A tryptophan, set on a strand among smaller polar and aliphatic residues, is the most distinctive feature of this site on YigI, a medium/long-chain acyl-CoA thioesterase from Bordetella. The binder is a nanobody, numbered sequentially along its chain. All structures here are computed, and so is every verdict on whether an edit strengthens, weakens or maintains binding.

Target sequence: MIGPFRHLAIHATNLASVMTGFEHNPFLHSLGAVIQSWGDGKIVLSMDLRPQHLNRQGALQGGVVCALLDAACGYSGLVPQMDDSQGNAVTISLAINFIGSVTGGQVLATGTVTGRGRKIYFARAEVCTPDGRILASAQGSFKYGGPQLMASSSTENPA

Starting nanobody: QVQLVESGGGSVQAGGSLRLSCAASGRTFSIKIMAWFRQAPGKERENVAVIYLETGSTYYAESVKGRFTISRDNAKNTVYLQMNSLKPEDTAVYYCAASTDRFIPILREENYDYWGQGTQVTVSS

This is the structural model for those sequences.
């Protein structure tokens, strides 16, 4: 009974039902990444560039771009569960192309599920400027974790 | 099936403030993004600010960052643009726009499905 009530309480804030500031993910939170929107196996993250995100040449650091691509891919497969639970995923593989650079403003990372298996899903992502200029792209594979992947394994006597 | 109505425009001296409102009606539940654009005489229409209605996350053009604030009141289906420290360069017709697709290049006017008729803002020296 409490489970449906807790789920309904999270759903009652459904316009911001996701922890948009990544309070549950200290690394993404520390970058200032936020969730802009999500639905249908897609997610959009954004990040305002800060001095600590920049390399010695004043351009957005490649490692930060990788973090955004990984997060966009990973969270794209979890967005339905974000209303019901705090599901997790582990990156198995991520291949990245660095295409362009940026020195300021905001970037957007869009992640899209491209295929689902029982324990693994596949996703692609792009990091772009708000006017649509591509800075990097990625594709990868991810392993589901957490309660929703374990629902059928929670039989009468597993404990 | 969405109508947008802007209000709050007018004349103000440089350094002053104005607050624009954009009230949405009709099938407002389908709207995912709202934005303010502006068009000065002889110039192309340009994005000023964007808000994602589901999360409240925002974007600002560099020319207004720190001076303008976009906000929402989802209960009233209304978006606001608080404009502080106004400059003569901010003189324009301001348009409210809305999109039902949250996965668009947000600065491009052609990606917005619905538009208001505009409200004039004039900033004098």
């Amino acid at each position: 009974m409490i489970g449906p009530f807790r789920h309904l309480a999270i759903h009652a804030t459904n316009l911001a039902s996701v922890m948009t500031g990544f309070e549950h993910n200290p690394f993404l939170h520390s970058l200032g990444a936020v969730i802009q929107s999500w639905g249908d196996g897609k997610i959009v993250l954004s990040m305002d560039l800060r001095p600590q995100h920049l390399n010695r040449q004043g351009a957005l650091q490649g490692g930060v771009v990788c973090a955004l691509l990984d997060a966009a891919c990973g969270y794209s497969g979890l967005v339905p569960q974000m209303d019901d639970s705090q599901g997790n995923a582990v990156t198995i593989s991520l291949a990245i192309n660095f295409i362009g650079s940026v020195t300021g403003g905001q970037v957007l990372a869009t992640g899209t599920v491209t295929g689902r298996g029982r324990k693994i899903y596949f996703a692609r992502a792009e990091v772009c400027t708000p006017d649509g200029r591509i800075l990097a792209s990625a594709q990868g594979s991810f392993k589901y974790g957490g309660p929703q992947l374990m629902a059928s394994s929670s039989t009468e006597n597993p404990a | 099936q969405v109508q947008l109505v802007e209000s709050g425009g007018g004349s103000v001296q440089a350094g002053g403030s104005l607050r624009l409102s954009c009230a949405a009606s009709g099938r407002t539940f389908s709207i995912k993004i709202m934005a303010w654009f502006r068009q000065a005489p002889g110039k192309e229409r340009e994005n000023v600010a964007v808000i994602y209605l589901e999360t409240g996350s925002t974007y600002y053009a560099e020319s207004v960052k720190g001076r303008f604030t976009i906000s929402r009141d989802n209960a009233k289906n209304t978006v606001y643009l608080q404009m502080n420290s106004l400059k003569p360069e901010d003189t324009a017709v301001y348009y409210c726009a809305a999109s039902t697709d949250r996965f668009i290049p947000i600065l491009r006017e052609e990606n917005y499905d619905y538009w208001g008729q505009g409200t004039q803002v004039t900033v004098s020296s």

At the outset, the binder's CDR2 lies against target Q36, S37, Q106 and P130. Its CDR3 reaches from the tryptophan, W38, across K42 and V44 to the target loop P130–G132.

## Phenylalanine at 59

What does Y59F do in CDR2? It underperforms the starting design in silico. Binder Y59 rests against target Q106 and P130, whereas the variant cannot be placed reliably. Only a hydroxyl is removed, which suggests that it matters, though the contacts do not show why.

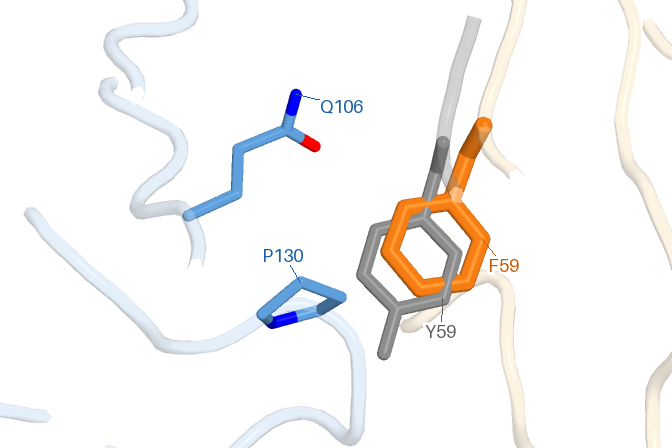
Y59F beside target Q106 and P130, with the old side chain gray, the new one orange and target residues blue. Throughout, dashed lines are the polar contacts of just the one model drawn; the text follows the consensus of the predictions, so the two can differ.

## Tryptophan at 107

How does L107W fare in CDR3? It underperforms badly in silico. The leucine lies against target P130 and D131, and with tryptophan no dependable binding position emerges. The large indole may be too much for this loop to accommodate.

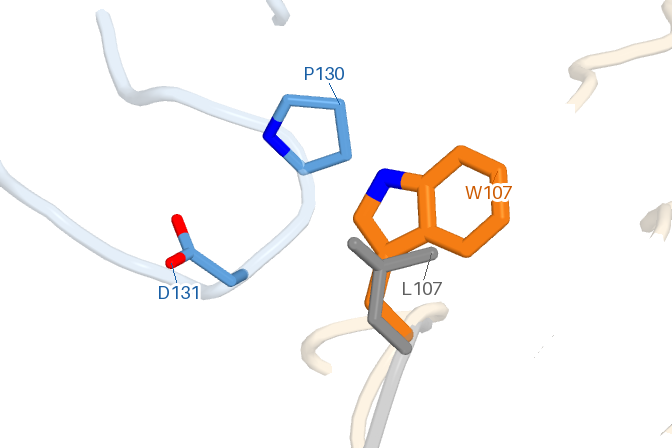
L107W, overlaid on the earlier pose, near target P130 and D131.

## Positions 59, 103 and 107

What follows from combining Y59V, F103L and L107H? The design underperforms by a wide margin in silico. The original residues touch target Q106, the W38/K42/V44 patch and the P130 loop. The variant's placement is uncertain, and no single edit can be blamed.

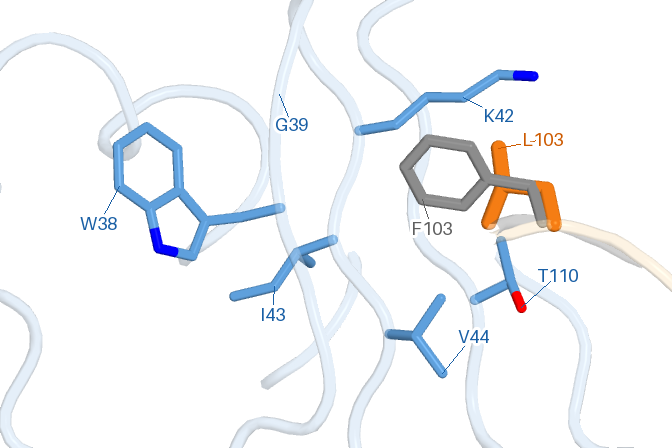
F103L, overlaid on the earlier pose, among target W38, K42 and V44.

## Tyrosine at 108

And R108Y, in CDR3? In silico, it underperforms severely. Arginine donates a hydrogen bond to the backbone of target D131, while the tyrosine variant has no convincing fit. A flexible, positive side chain plausibly suits this acidic spot better than a neutral ring.

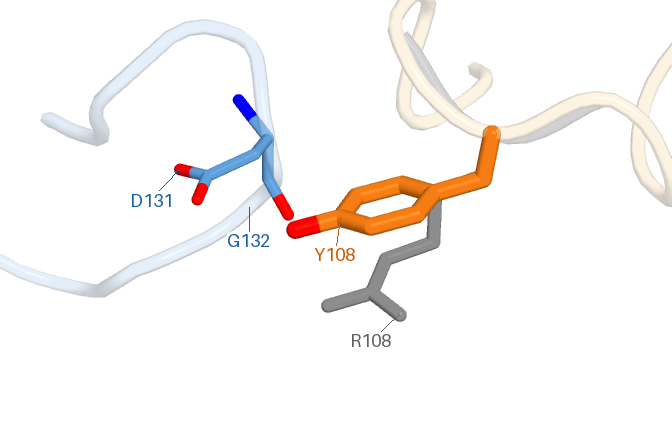
R108Y, overlaid on the earlier pose, beside target D131 and G132.

## Glycine at 52

What happens with Y52G in CDR2? The design underperforms heavily in silico. The tyrosine covers target Q36 and S37. Glycine offers them no side chain and may loosen the loop, although the predicted complex is too uncertain to confirm either explanation.

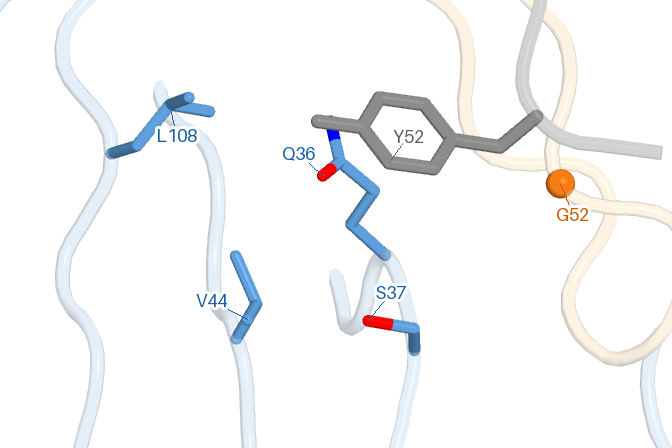
Y52G near target Q36 and S37.

## Alanine at 107

What does L107A bring? It outperforms the starting design by far in silico and is carried forward. Alanine keeps the contacts with target P130 and D131 and adds a backbone-to-backbone hydrogen bond with P130. Binder F103 now reaches target T110, I106 reaches L108, and R108 leans on D131, although R102 loses its packing against W38. The smaller side chain probably lets CDR3 settle closer.

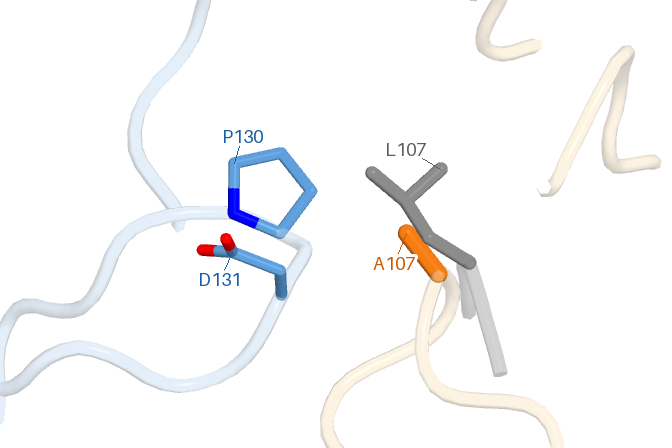
L107A against target P130 and D131.

## Glutamate at 108

How does R108E compare with the best design so far? It underperforms sharply in silico. Where arginine lay against target D131, glutamate brings one negative charge close to another, and the binder shifts. Repulsion is the likely cause.

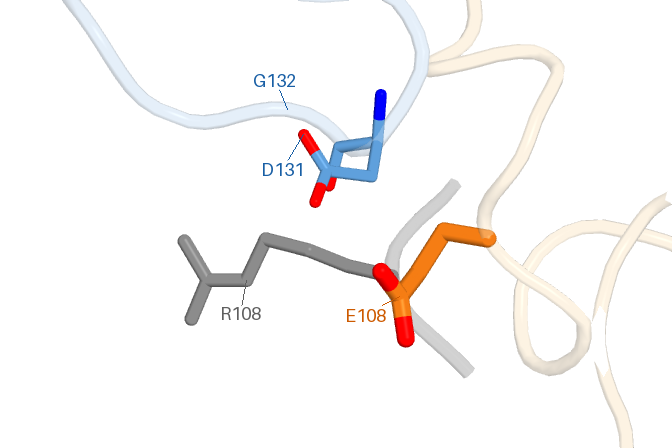
R108E beside target D131 and G132.

## Asparagine at 52

What comes of Y52N? It performs about the same in silico and is not kept. In place of tyrosine's packing, asparagine hydrogen-bonds to target S37 and the Q36 backbone. The binder moves: S57 loses its bond to Q36, R102 bonds to S37 through its backbone instead of its side chain, and F103 trades I43 for S37. Gains and losses appear to cancel.

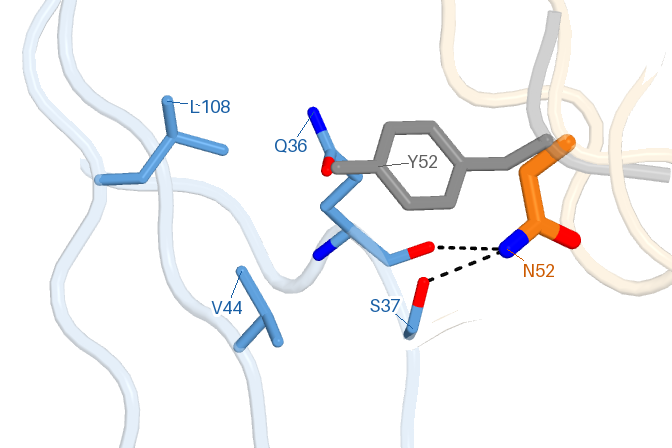
Y52N beside target Q36 and S37.

## Positions 52, 102 and 103

What if Y52K, R102T and F103D arrive together? The combination greatly underperforms in silico, with no trustworthy placement. The original residues line target Q36–W38, with F103 extending to I43 and V44. Aspartate seems a poor match for that largely nonpolar patch, but its effect is not isolated.

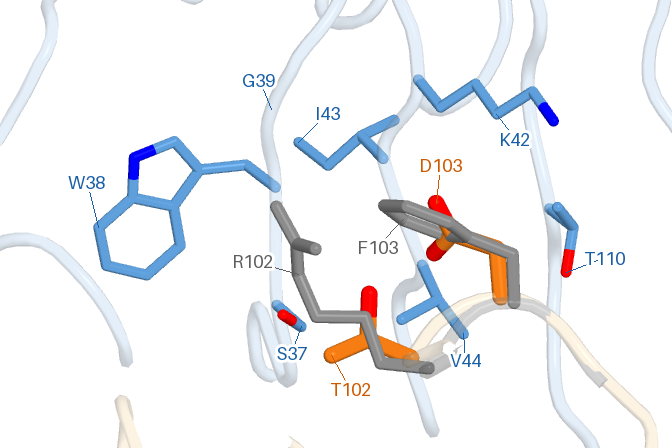
F103D and R102T, overlaid on the earlier pose, near target S37, W38 and V44.

## Methionine at 59

Where does Y59M leave the design? It underperforms the best design so far considerably in silico. Methionine keeps target Q106 but exchanges P130 for S46 and L108. As the binder shifts, F103 loses W38 and T110. Tyrosine may help hold an orientation that serves CDR3 as well.

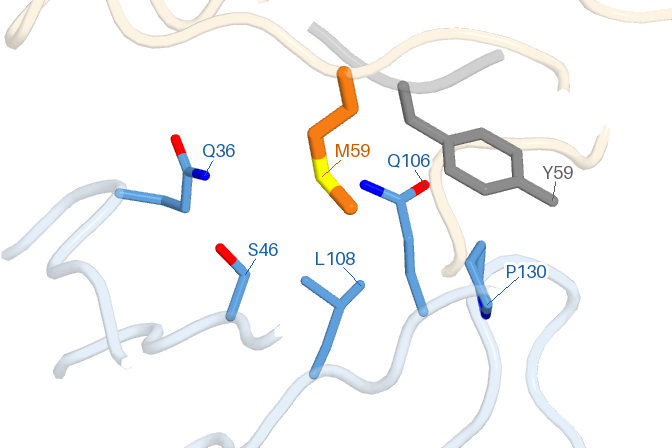
Y59M among target S46, Q106, L108 and P130.

## Glycine at 57

What is the effect of S57G in CDR2? This design strongly outperforms its parent in silico and becomes the best design so far. Serine hydrogen-bonded to target Q36, which glycine only grazes, while binder F103 gains contact with S37. Extra room or backbone freedom may be worth more here than the hydrogen bond.

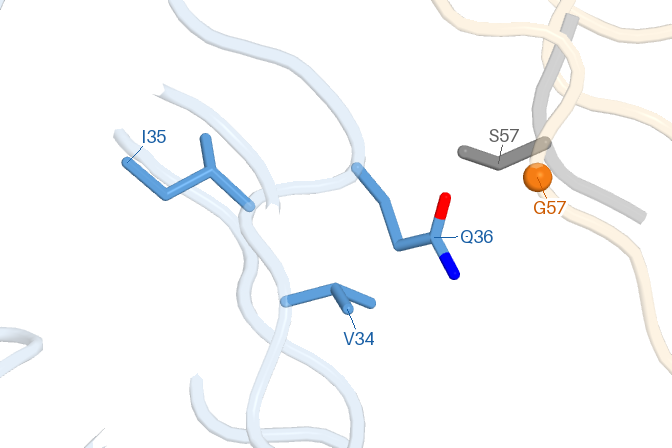
S57G beside target I35 and Q36.

## Positions 52, 59 and 102

How do Y52A, Y59H and R102S do as a set? In silico they underperform by a long way, and the binder finds no clear resting place. The edits replace both tyrosines, which touch target Q36, S37, Q106 and P130, and the arginine bonded to S37 and W38. Lost coverage could explain the result, but each edit's share is unknown.

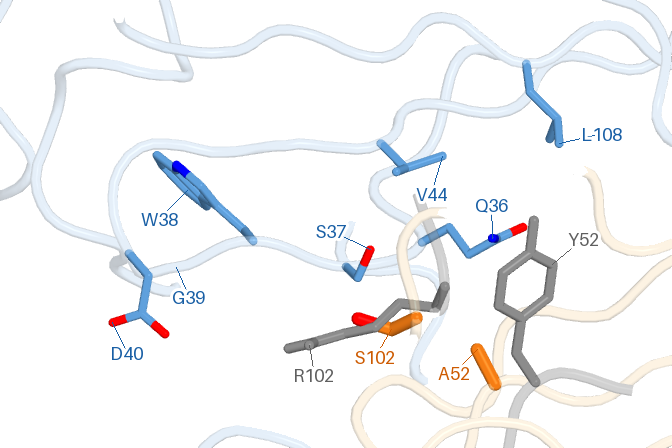
R102S and Y52A near target Q36, S37 and W38.

## Positions 52, 103 and 108

What about Y52F with F103Y and R108A? The trio underperforms markedly in silico. Binder F52 keeps target Q36 but loses S37. Y103 retains only K42 and V44, giving up S37, W38, I43 and T110, and A108 merely brushes P130 and D131. The interface thins at every edited position, so the cost may be shared.

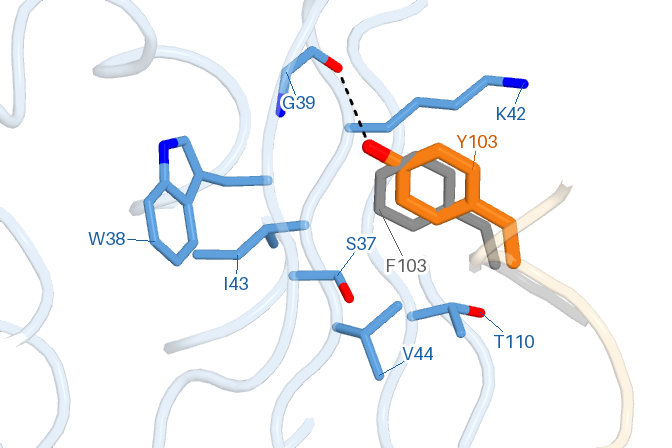
F103Y among target W38, K42 and V44.

## Positions 52, 55 and 103

What results from Y52W, T55L and F103H? The design underperforms steeply in silico. Binder W52 touches target Q36, V44 and L108. Leucine cannot make T55's side-chain hydrogen bonds to Q36 and lies against A12 and L15 instead, while H103 keeps only K42 and T110. In the shifted complex, binder R102 bonds to the backbone of G39 in place of W38. Together, the edits seem to pull the binder out of register.

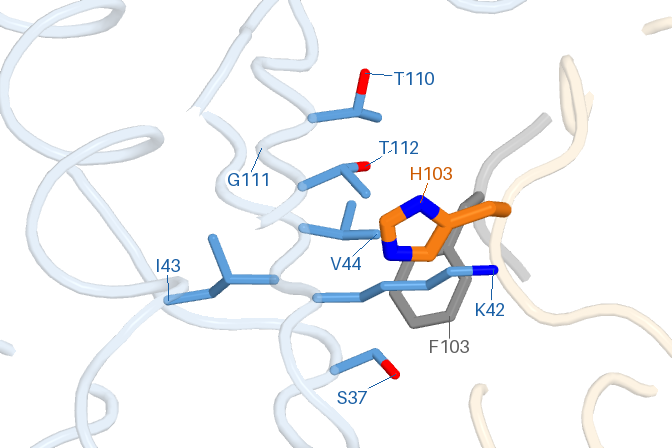
F103H near target K42 and T110.

## Positions 32, 102 and 109

How does the design respond to K32Y, R102K and E109L? It outperforms the best design so far in silico, and all three edits are retained. In CDR1, Y32 meets target R6, where lysine had no stable contact. A ring is generally a better neighbor for arginine than another positive charge. K102 still bonds to the W38 backbone and now bonds to S37 through its own backbone. Position 109 has no lasting target contact before or after.

The binder shifts, so Y52 and E54 lose S37, and T55 loses its bond to the Q36 backbone. The credit belongs to the set as a whole.

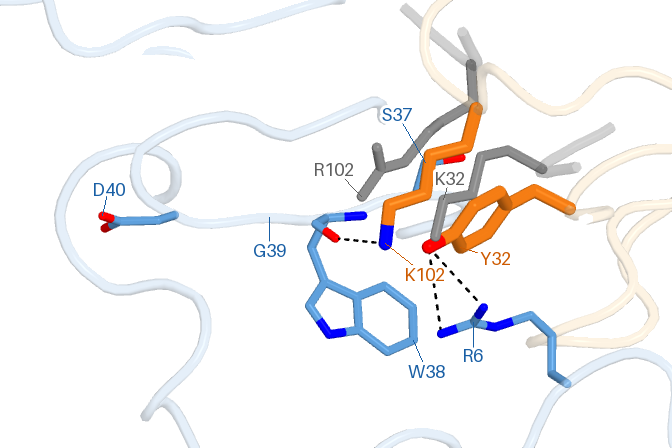
R102K and K32Y near target R6, S37 and W38.

## Alanine at 57

What difference does G57A make? In silico, the design underperforms drastically. The new methyl presses against target Q36, which glycine hardly met. Binder T55 switches its hydrogen bond from the Q36 side chain to the backbone, E54 loses W38 and F103 loses S37, although Y52 regains S37 and T28 bonds to target G3. Since serine also did much worse than glycine, even a small side chain seems unwelcome here.

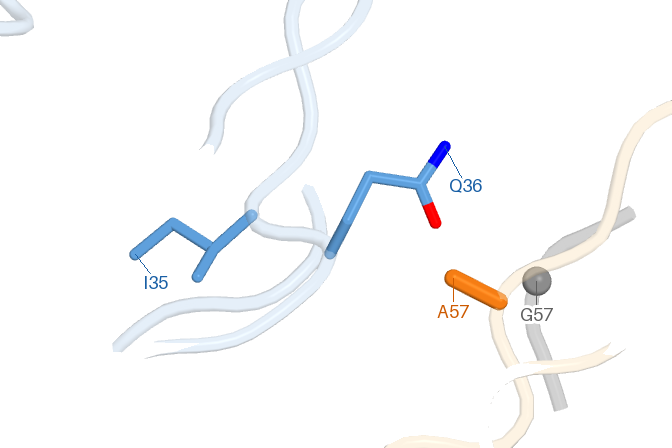
G57A beside target I35 and Q36.

## Positions 53, 59 and 107

What do L53M, Y59T and A107Y produce? They underperform substantially in silico. Binder M53 loses leucine's contact with target F5, while T59 keeps Q106 and P130 and adds a hydrogen bond to Q106. Y107 still touches P130 and D131, but the binder shifts and the backbone bonds from both 106 and 107 to P130 vanish, along with the P105–G132 and R108–D131 contacts. Bulk at 107 is a plausible cause, though the other edits may contribute.

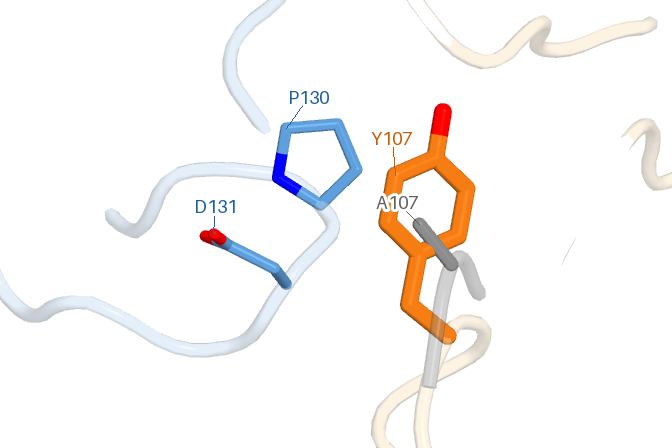
A107Y against target P130 and D131.

## What the target wants

The best design overall carries K32Y, S57G, R102K, L107A and E109L. It far outperforms the start in silico, and its interface is predicted with confidence.

Final nanobody: QVQLVESGGGSVQAGGSLRLSCAASGRTFSIYIMAWFRQAPGKERENVAVIYLETGGTYYAESVKGRFTISRDNAKNTVYLQMNSLKPEDTAVYYCAASTDKFIPIARLENYDYWGQGTQVTVSS

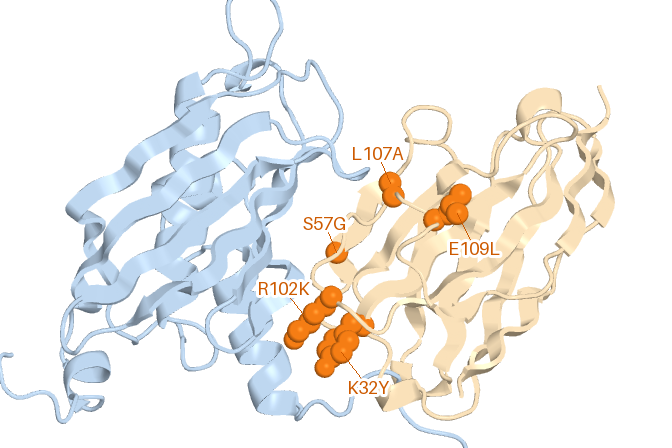
The final complex, with the target pale blue, the binder pale orange and side chains that differ from the start as orange spheres.

The predictions favor a CDR3 that hugs the target's P130 loop, with alanine at binder 107, backbone hydrogen bonds from I106 and A107, and arginine at 108 beside target D131. Binder F103 spans target W38, K42, I43 and V44. Every design replacing it did worse, though always alongside other edits. At 102, a long, positive side chain reaches the W38 backbone.

In CDR2, they favor glycine at 57, tyrosine at 59 against target Q106 and P130, and either tyrosine or asparagine at 52 facing Q36. Binder T55 supplies a hydrogen bond to Q36. Y32 against target R6 belongs to a favorable combination but was not tried alone.

The predictions argue against bulk at binder 107, an acid or aromatic ring at 108, even small side chains at 57, glycine at 52, and giving up the tyrosine at 59.